# Fitting a Nanobody to a LytTR-Type Domain

One glutamate stands out on our target, a bacterial HTH LytTR-type domain-containing protein. It sits on a strand where all three binding loops of the starting nanobody meet it.

Target: MARLLAPASTAPAAPPLRWIRASSGELTHQVPVDQVLYFQADDKYTVVRTAQAEHLIRTPILELAAQLDPQQFQQVHRSTLVNLAALAGTRRDEASRLWLRLHGVAQELPVSRAYVHLFRAM

Starting nanobody: EVQLQASGGGLVQAGGSLRLSCAASGRDASDRYMAWFRQAPGKEREFVTAIRRSGIPTSYTDSVKGRFTISRDNAKNTVYLEMNSLKPEDTAVYYCATADPLSTVNPPREGSYDYWGQGTQVTVSS

Predicted starting complex, target first:
């Protein structure tokens, strides 16, 4: 007899992170997750960007994605998680690459082809 | 221990351009964040811009946005500041500095940058 029921997804893991603790040596920064505009992998580190500053942590993007609220943070590139509340709009460049514009920072974020469908015009 | 050598300053007329260089040497020089600061006569030293080890600029102070560009060449352990559309207000000694990536916030908070170059003078005449 074939199995007719799809398996339920596992129960949710621990509650999403509320804080990012960015510490090394003697310095510790406790960054509220709601203030983070994006996370972006950069060489050995992950950048934690707020409107005021950027911090560095060692936690990879994939591990952060598993610990953040998926309704608040969306992966848009293998290197990048964006806070959807910070999204101001999108832009295409001369090569038709999609770029995200954010409130509070001038840096635009590239969207890889796998995620472009998330930003189609309504 | 890191040594920094800034160069490329000089006298230039308003509207002109200069390119500053900062060569880093010493143990672990290639693993560090690098930044430019400047100090105008009679003023406190101010942050200008910084660059990630990957070559992505972190931020620019508002007065230089759109005119200055930071870049780096990790093979040479050298950071550059390309300064265009120079104004008399840009007259300052420009310093390069480094920090451990895990010990700094950009723009910096107190004490983040631990090695400093001697600076290079930029003078913009009207």
């Amino acid at each position: 007899m074939a199995r007719l029921l799809a398996p339920a997804s596992t129960a949710p893991a621990a509650p999403p992170l509320r804080w990012i603790r960015a510490s090394s040596g003697e310095l510790t920064h406790q960054v509220p997750v709601d203030q983070v505009l994006y996370f972006q992998a950069d060489d050995k580190y992950t950048v934690v960007r707020t409107a005021q500053a950027e911090h560095l942590i060692r936690t990879p993007i994939l591990e952060l994605a598993a610990q953040l609220d998926p309704q608040q943070f969306q992966q848009v590139h293998r290197s990048t998680l964006v806070n959807l509340a910070a999204l101001a709009g999108t832009r295409r460049d001369e090569a038709s690459r999609l770029w995200l514009r954010l409130h509070g920072v001038a840096q635009e974020l590239p969207v890889s082809r796998a995620y472009v469908h998330l930003f189609r015009a309504m | 221990e890191v040594q920094l050598q800034a160069s490329g300053g000089g006298l230039v007329q308003a509207g002109g351009s200069l390119r500053l260089s900062c060569a880093a040497s010493g143990r672990d020089a290639s693993d560090r964040y690098m930044a430019w600061f400047r100090q105008a006569p009679g003023k406190e030293r101010e942050f200008v811009t910084a660059i990630r080890r990957s070559g992505i600029p972190t931020s620019y102070t508002d007065s230089v946005k759109g005119r200055f560009t930071i870049s780096r060449d990790n093979a040479k352990n050298t950071v550059y500041l390309e300064m265009n559309s120079l104004k008399p207000e840009d007259t300052a000694v420009y310093y390069c500095a480094t920090a451990d990536p895990l010990s700094t916030v950009n723009p910096p908070r107190e004490g983040s940058y631990d090695y400093w170059g001697q600076g290079t003078q930029v003078t913009v005449s009207s």

All structures here, and all verdicts on binding, are computed rather than measured. Numbering is sequential along each chain, not an antibody scheme. Each mutant edits the nanobody and is compared with the parent, the best design so far.

## 1. Position 33

In CDR1, Tyr33 hydrogen-bonds to that glutamate, target Glu54, and rests against target Leu56. Does changing tyrosine 33 to phenylalanine weaken binding?

Prediction: Yes, it does. No reliable pose emerges. The missing hydroxyl probably matters in this parent.

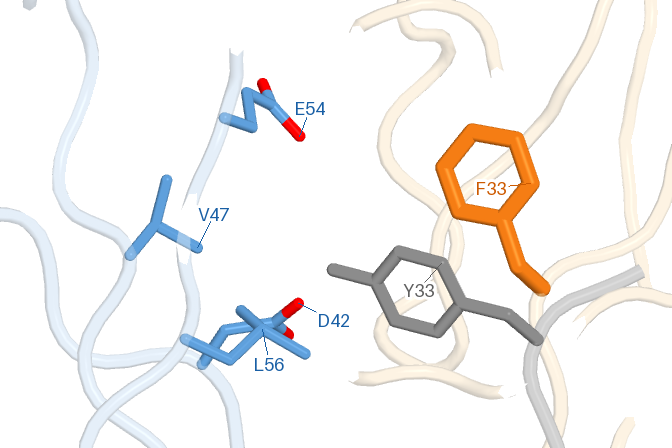
Tyrosine 33 to phenylalanine near target Glu54 and Leu56, with the old side chain gray, the new orange and target residues blue. Here and below, any dashes link polar atoms that lie close in one sampled model; the text goes by what most predictions agree on, which may be fewer bonds.

## 2. Position 31

Asp31, also in CDR1, forms a salt bridge with target Lys44. Does aspartate 31 to glutamate raise binding?

Prediction: It doesn't; binding is about flat. Keeping the charge may be enough, though the pose is uncertain. The parent stays.

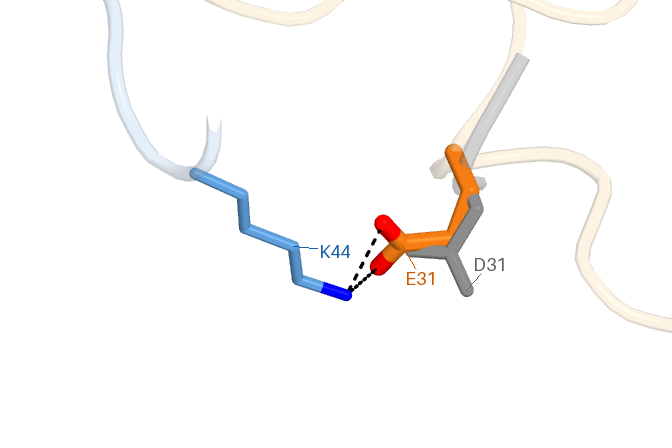
Aspartate 31 to glutamate near target Lys44.

## 3. Position 59

Ser59 in CDR2 only grazes target Arg49. Is complex formation favoured or disfavoured by serine 59 to glutamate?

Prediction: Favoured, and this mutant becomes the parent. Glu59 forms a salt bridge with target Arg49 and packs against target Gln107, so charge pairing likely helps. The pose also shifts: nanobody Thr104 gains a hydrogen bond to target His55, while Asp31, Tyr33 and Thr58 lose polar contacts.

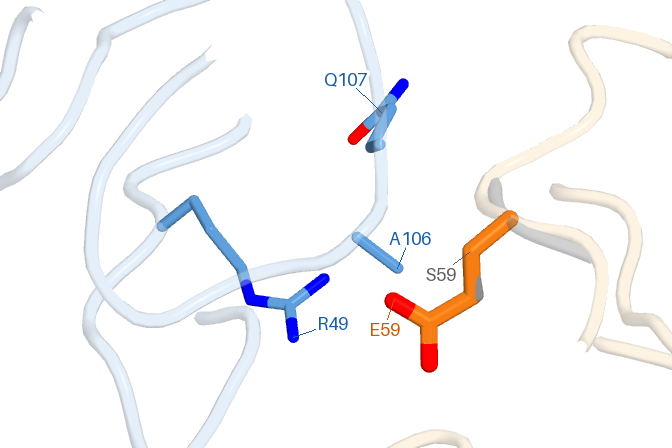
Serine 59 to glutamate near target Arg49, Ala106 and Gln107, with the old binder laid onto the new pose.

## 4. Positions 52, 54 and 106

In CDR2, Arg52 bonds to target Tyr38, Gln40 and Glu54, and Ser54 to target Asp42. CDR3's Asn106 hydrogen-bonds to the backbone of target Gln52. Tighter or looser after arginine 52 to leucine, serine 54 to aspartate and asparagine 106 to glutamate?

Prediction: Much looser, with no trustworthy pose. Leucine cannot make arginine's bonds, and aspartate may repel target Asp42, but we cannot apportion blame.

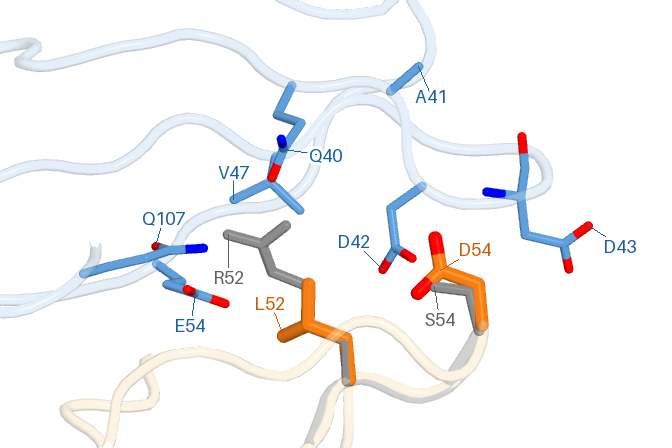
Arginine 52 to leucine and serine 54 to aspartate, laid onto the parent's pose near target Gln40, Asp42 and Glu54.

## 5. Positions 52, 53 and 104

Arg52 holds the same network, while neighbouring Arg53 has no steady partner. CDR3's Thr104 hydrogen-bonds to target Ser24 and His55. Do arginine 52 to methionine, arginine 53 to histidine and threonine 104 to alanine make a weaker binder?

Prediction: Yes, far weaker, and the pose is unresolved. Losing arginine's charge or threonine's hydroxyl could each contribute.

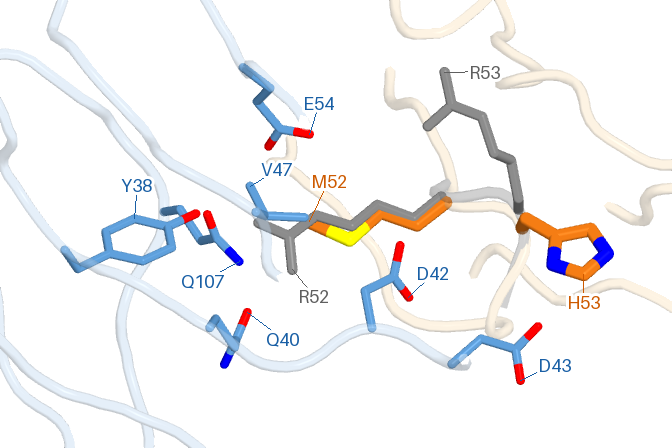
Arginine 52 to methionine and arginine 53 to histidine, laid onto the parent's pose near target Asp42, Asp43 and Glu54.

## 6. Position 54

Ser54 hydrogen-bonds to target Asp42. Say whether serine 54 to arginine raises binding.

Prediction: It doesn't; it lowers it sharply. Opposite charges look promising, yet no dependable pose appears. Perhaps only a small side chain fits here.

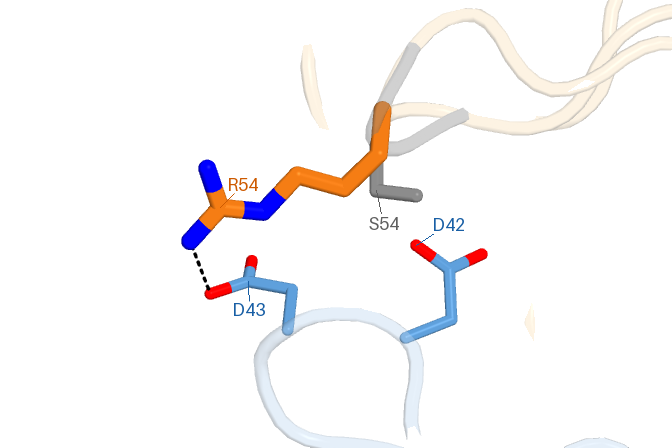
Serine 54 to arginine near target Asp42 and Asp43.

## 7. Position 107

CDR3's Pro107 leans on target Arg49. Does proline 107 to tyrosine favour or disfavour the complex?

Prediction: It strongly favours it, giving a new parent. Tyr107 hydrogen-bonds to target Arg49 and the backbones of target Ala51 and Gln52, and packs against target Arg49, Gln52 and Ala53. Tyrosine offers a broad ring, a hydroxyl and the backbone NH that proline lacks, which together plausibly explain the gain.

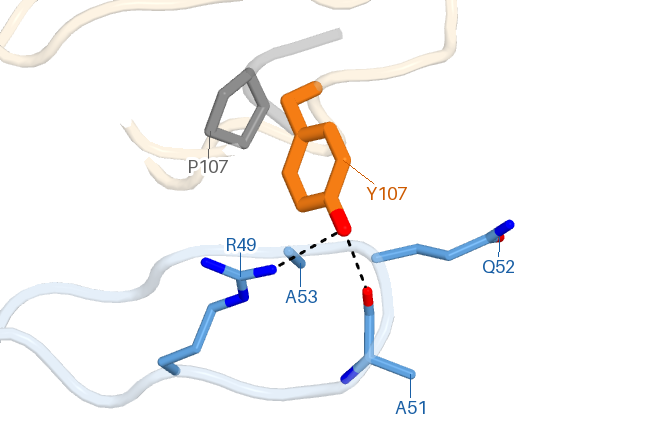
Proline 107 to tyrosine near target Arg49, Ala51, Gln52 and Ala53.

## 8. Position 108

Next door, Pro108 packs against target Gln52. Is binding tighter or looser after proline 108 to methionine?

Prediction: Much looser. Methionine only brushes target Gln52, and nanobody Tyr33 regaining its bond to target Glu54 does not compensate. This proline may hold CDR3 in shape.

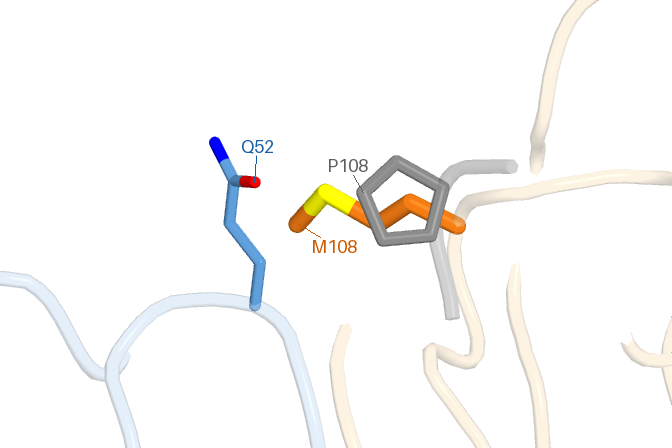
Proline 108 to methionine near target Gln52.

## 9. Positions 56, 58 and 103

In CDR2, Ile56 skims target Gln40 and Gln107, while Thr58 packs against target Glu54 and makes a backbone hydrogen bond to target Arg49. CDR3's Ser103 grazes target Ser24 and Glu54. Do isoleucine 56 to tryptophan, threonine 58 to serine and serine 103 to alanine weaken binding?

Prediction: Yes, they do. Trp56 and Ala103 make only glancing contacts. Ser58 hydrogen-bonds to target Glu54 but lacks threonine's packing and its bond to target Arg49, one possible cause.

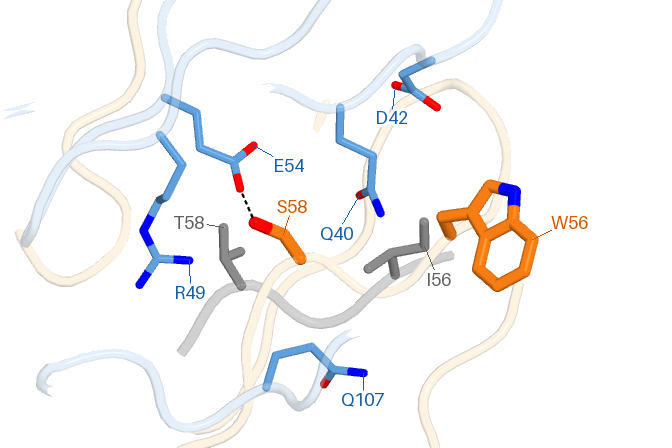
Threonine 58 to serine and isoleucine 56 to tryptophan near target Gln40, Asp42, Arg49 and Glu54.

## 10. Position 58

The parent's Thr58 touches both target Arg49 and Glu54. Does threonine 58 to glutamate raise binding?

Prediction: No, it lowers it greatly. Glu58 finds no steady partner, and nanobody Glu59 loses its hold on target Arg49 and Ala106. A longer, negative side chain beside target Glu54 probably unsettles this stretch.

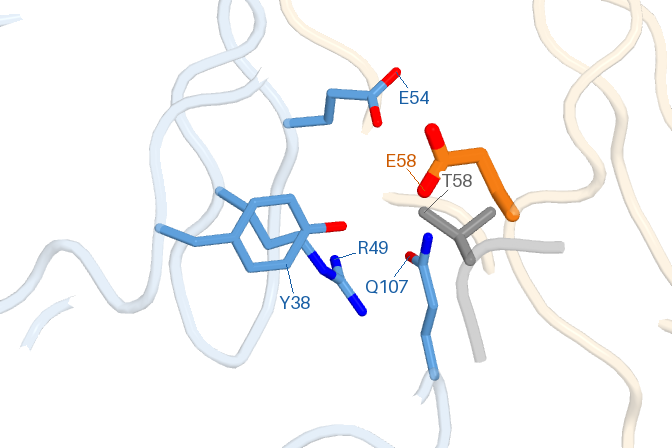
Threonine 58 to glutamate near target Arg49 and Glu54.

## 11. Positions 59, 101 and 106

Glu59 pairs with target Arg49 and bonds to the backbone of target Ala106. In CDR3, Pro101 grazes target Leu56, and Asn106 target Gln52 and Ala53. Is the complex favoured or disfavoured by glutamate 59 to tyrosine, proline 101 to methionine and asparagine 106 to leucine?

Prediction: Heavily disfavoured, with no reliable pose. Removing the salt bridge is a likely cause, though the CDR3 edits may share responsibility.

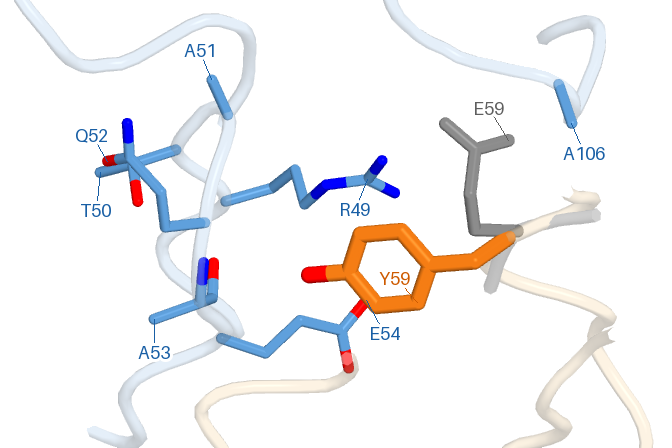
Glutamate 59 to tyrosine near target Arg49 and Ala106.

## 12. Positions 52, 54 and 102

Arg52 now forms salt bridges with target Asp42 and Glu54. Ser54 bonds to target Asp42, and CDR3's Leu102 rests on target Tyr45. Tighter or looser after arginine 52 to threonine, serine 54 to asparagine and leucine 102 to methionine?

Prediction: Far looser, without a settled pose. Threonine is short and uncharged, so it presumably cannot span the acidic pair, but no edit is isolated.

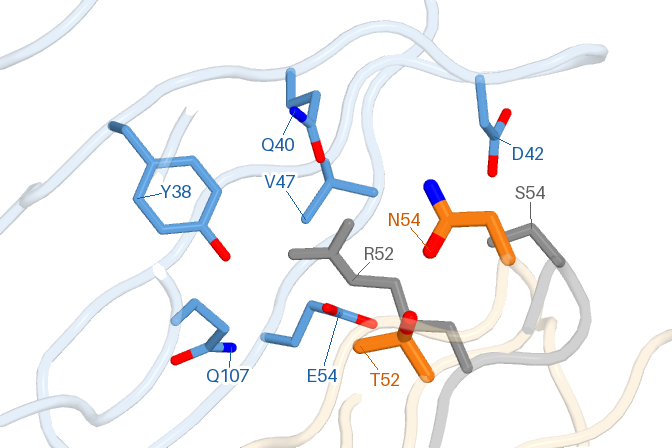
Arginine 52 to threonine and serine 54 to asparagine near target Gln40, Asp42 and Glu54.

## 13. Position 53

In this parent, Arg53 forms a salt bridge with target Asp43. Does arginine 53 to glycine make a weaker binder?

Prediction: Yes, weaker. Glycine makes no lasting contact. The lost charge pair, or a floppier loop, could account for it.

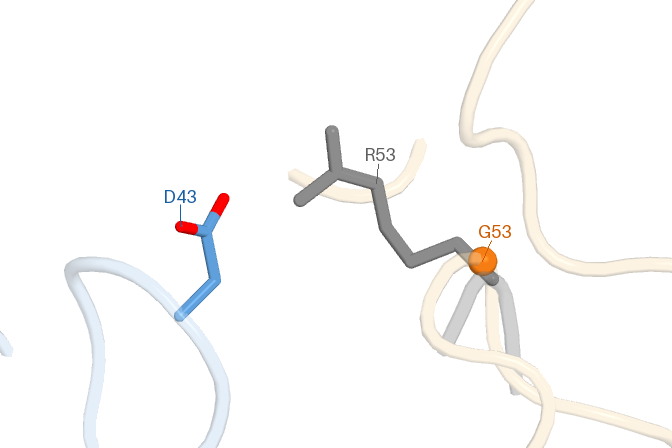
Arginine 53 to glycine near target Asp43.

## 14. Positions 56, 102 and 103

Ile56 and Ser103 still make only light contacts, and Leu102 packs against target Tyr45. Say whether isoleucine 56 to tryptophan, leucine 102 to serine and serine 103 to alanine raise binding.

Prediction: They do, and all three pass into the new parent. Trp56 lies against target Gln40, Gln107 and Leu109, while Ser102 and Ala103 hardly touch the target. The large ring may help, but mutant 9 also carried it, along with Ala103. Keeping Thr58 or adding Ser102 could make the difference, so credit goes to the combination.

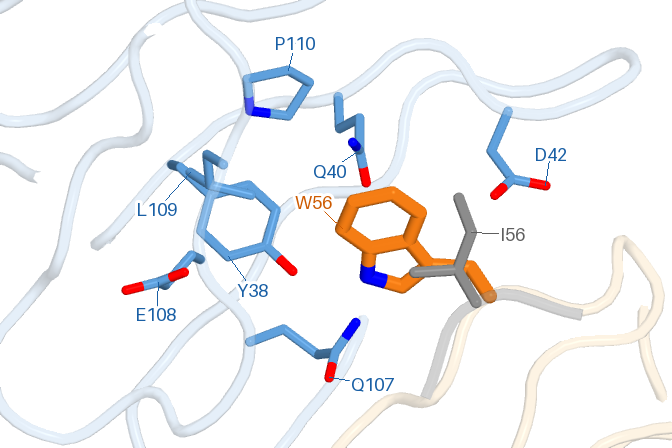
Isoleucine 56 to tryptophan near target Gln40, Gln107 and Leu109.

## 15. Position 108

Pro108 still sits against target Gln52. Is complex formation favoured or disfavoured by proline 108 to lysine?

Prediction: Strongly disfavoured. Lysine merely grazes target Ala51, and nanobody Arg52 loses its salt bridge with target Asp42. As with methionine, a flexible side chain seems a poor substitute for the rigid ring.

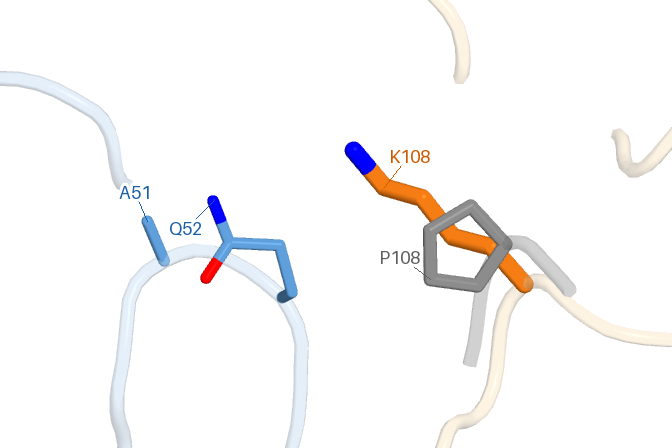
Proline 108 to lysine near target Ala51 and Gln52.

## 16. Position 104

Thr104 packs against target His29 and His55, hydrogen-bonds to the latter, and reaches target Ser24 through a backbone bond. Tighter or looser after threonine 104 to leucine?

Prediction: Much looser, and the pose is uncertain. Leucine is bulkier and, like alanine in mutant 5, has no hydroxyl, which may be what these histidines require.

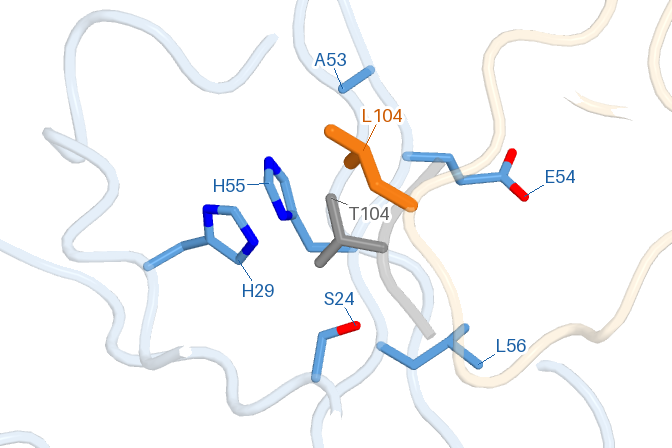
Threonine 104 to leucine near target Ser24, His29 and His55.

## What does this target want?

The best design is mutant 14, carrying Trp56, Glu59, Ser102, Ala103 and Tyr107. It is predicted to bind far better than the start, with a confidently modelled interface.

Final nanobody: EVQLQASGGGLVQAGGSLRLSCAASGRDASDRYMAWFRQAPGKEREFVTAIRRSGWPTEYTDSVKGRFTISRDNAKNTVYLEMNSLKPEDTAVYYCATADPSATVNYPREGSYDYWGQGTQVTVSS

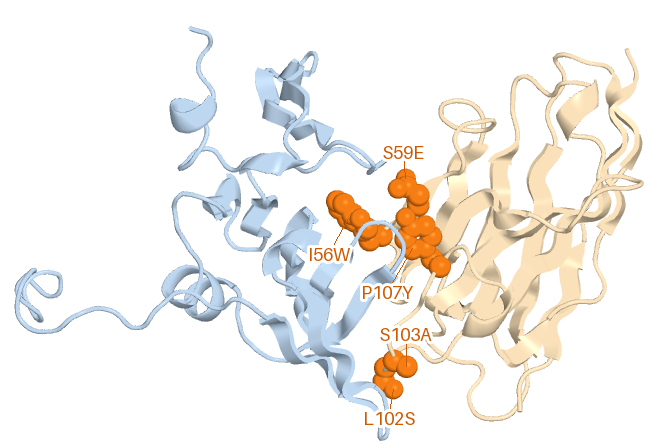
The final complex, with the target pale blue, the nanobody pale orange and side chains that differ from the start as orange spheres.

In CDR2, the predictions favour matched charges: Arg52 for target Asp42 and Glu54, Arg53 for target Asp43, and Glu59 for target Arg49. Arg52 was only replaced alongside other edits, so its case rests partly on its contacts. Small hydroxyl-bearing residues suit positions 54 and 58, and tryptophan suits 56 in the final combination.

In CDR3, they favour Thr104 against the target's histidines, an aromatic, hydrogen-bonding Tyr107 along target Arg49 to Ala53, and a rigid Pro108. They argue against bulk at 54 or 104, negative charge at 58, long flexible side chains at 108, and stripping the charges from CDR2.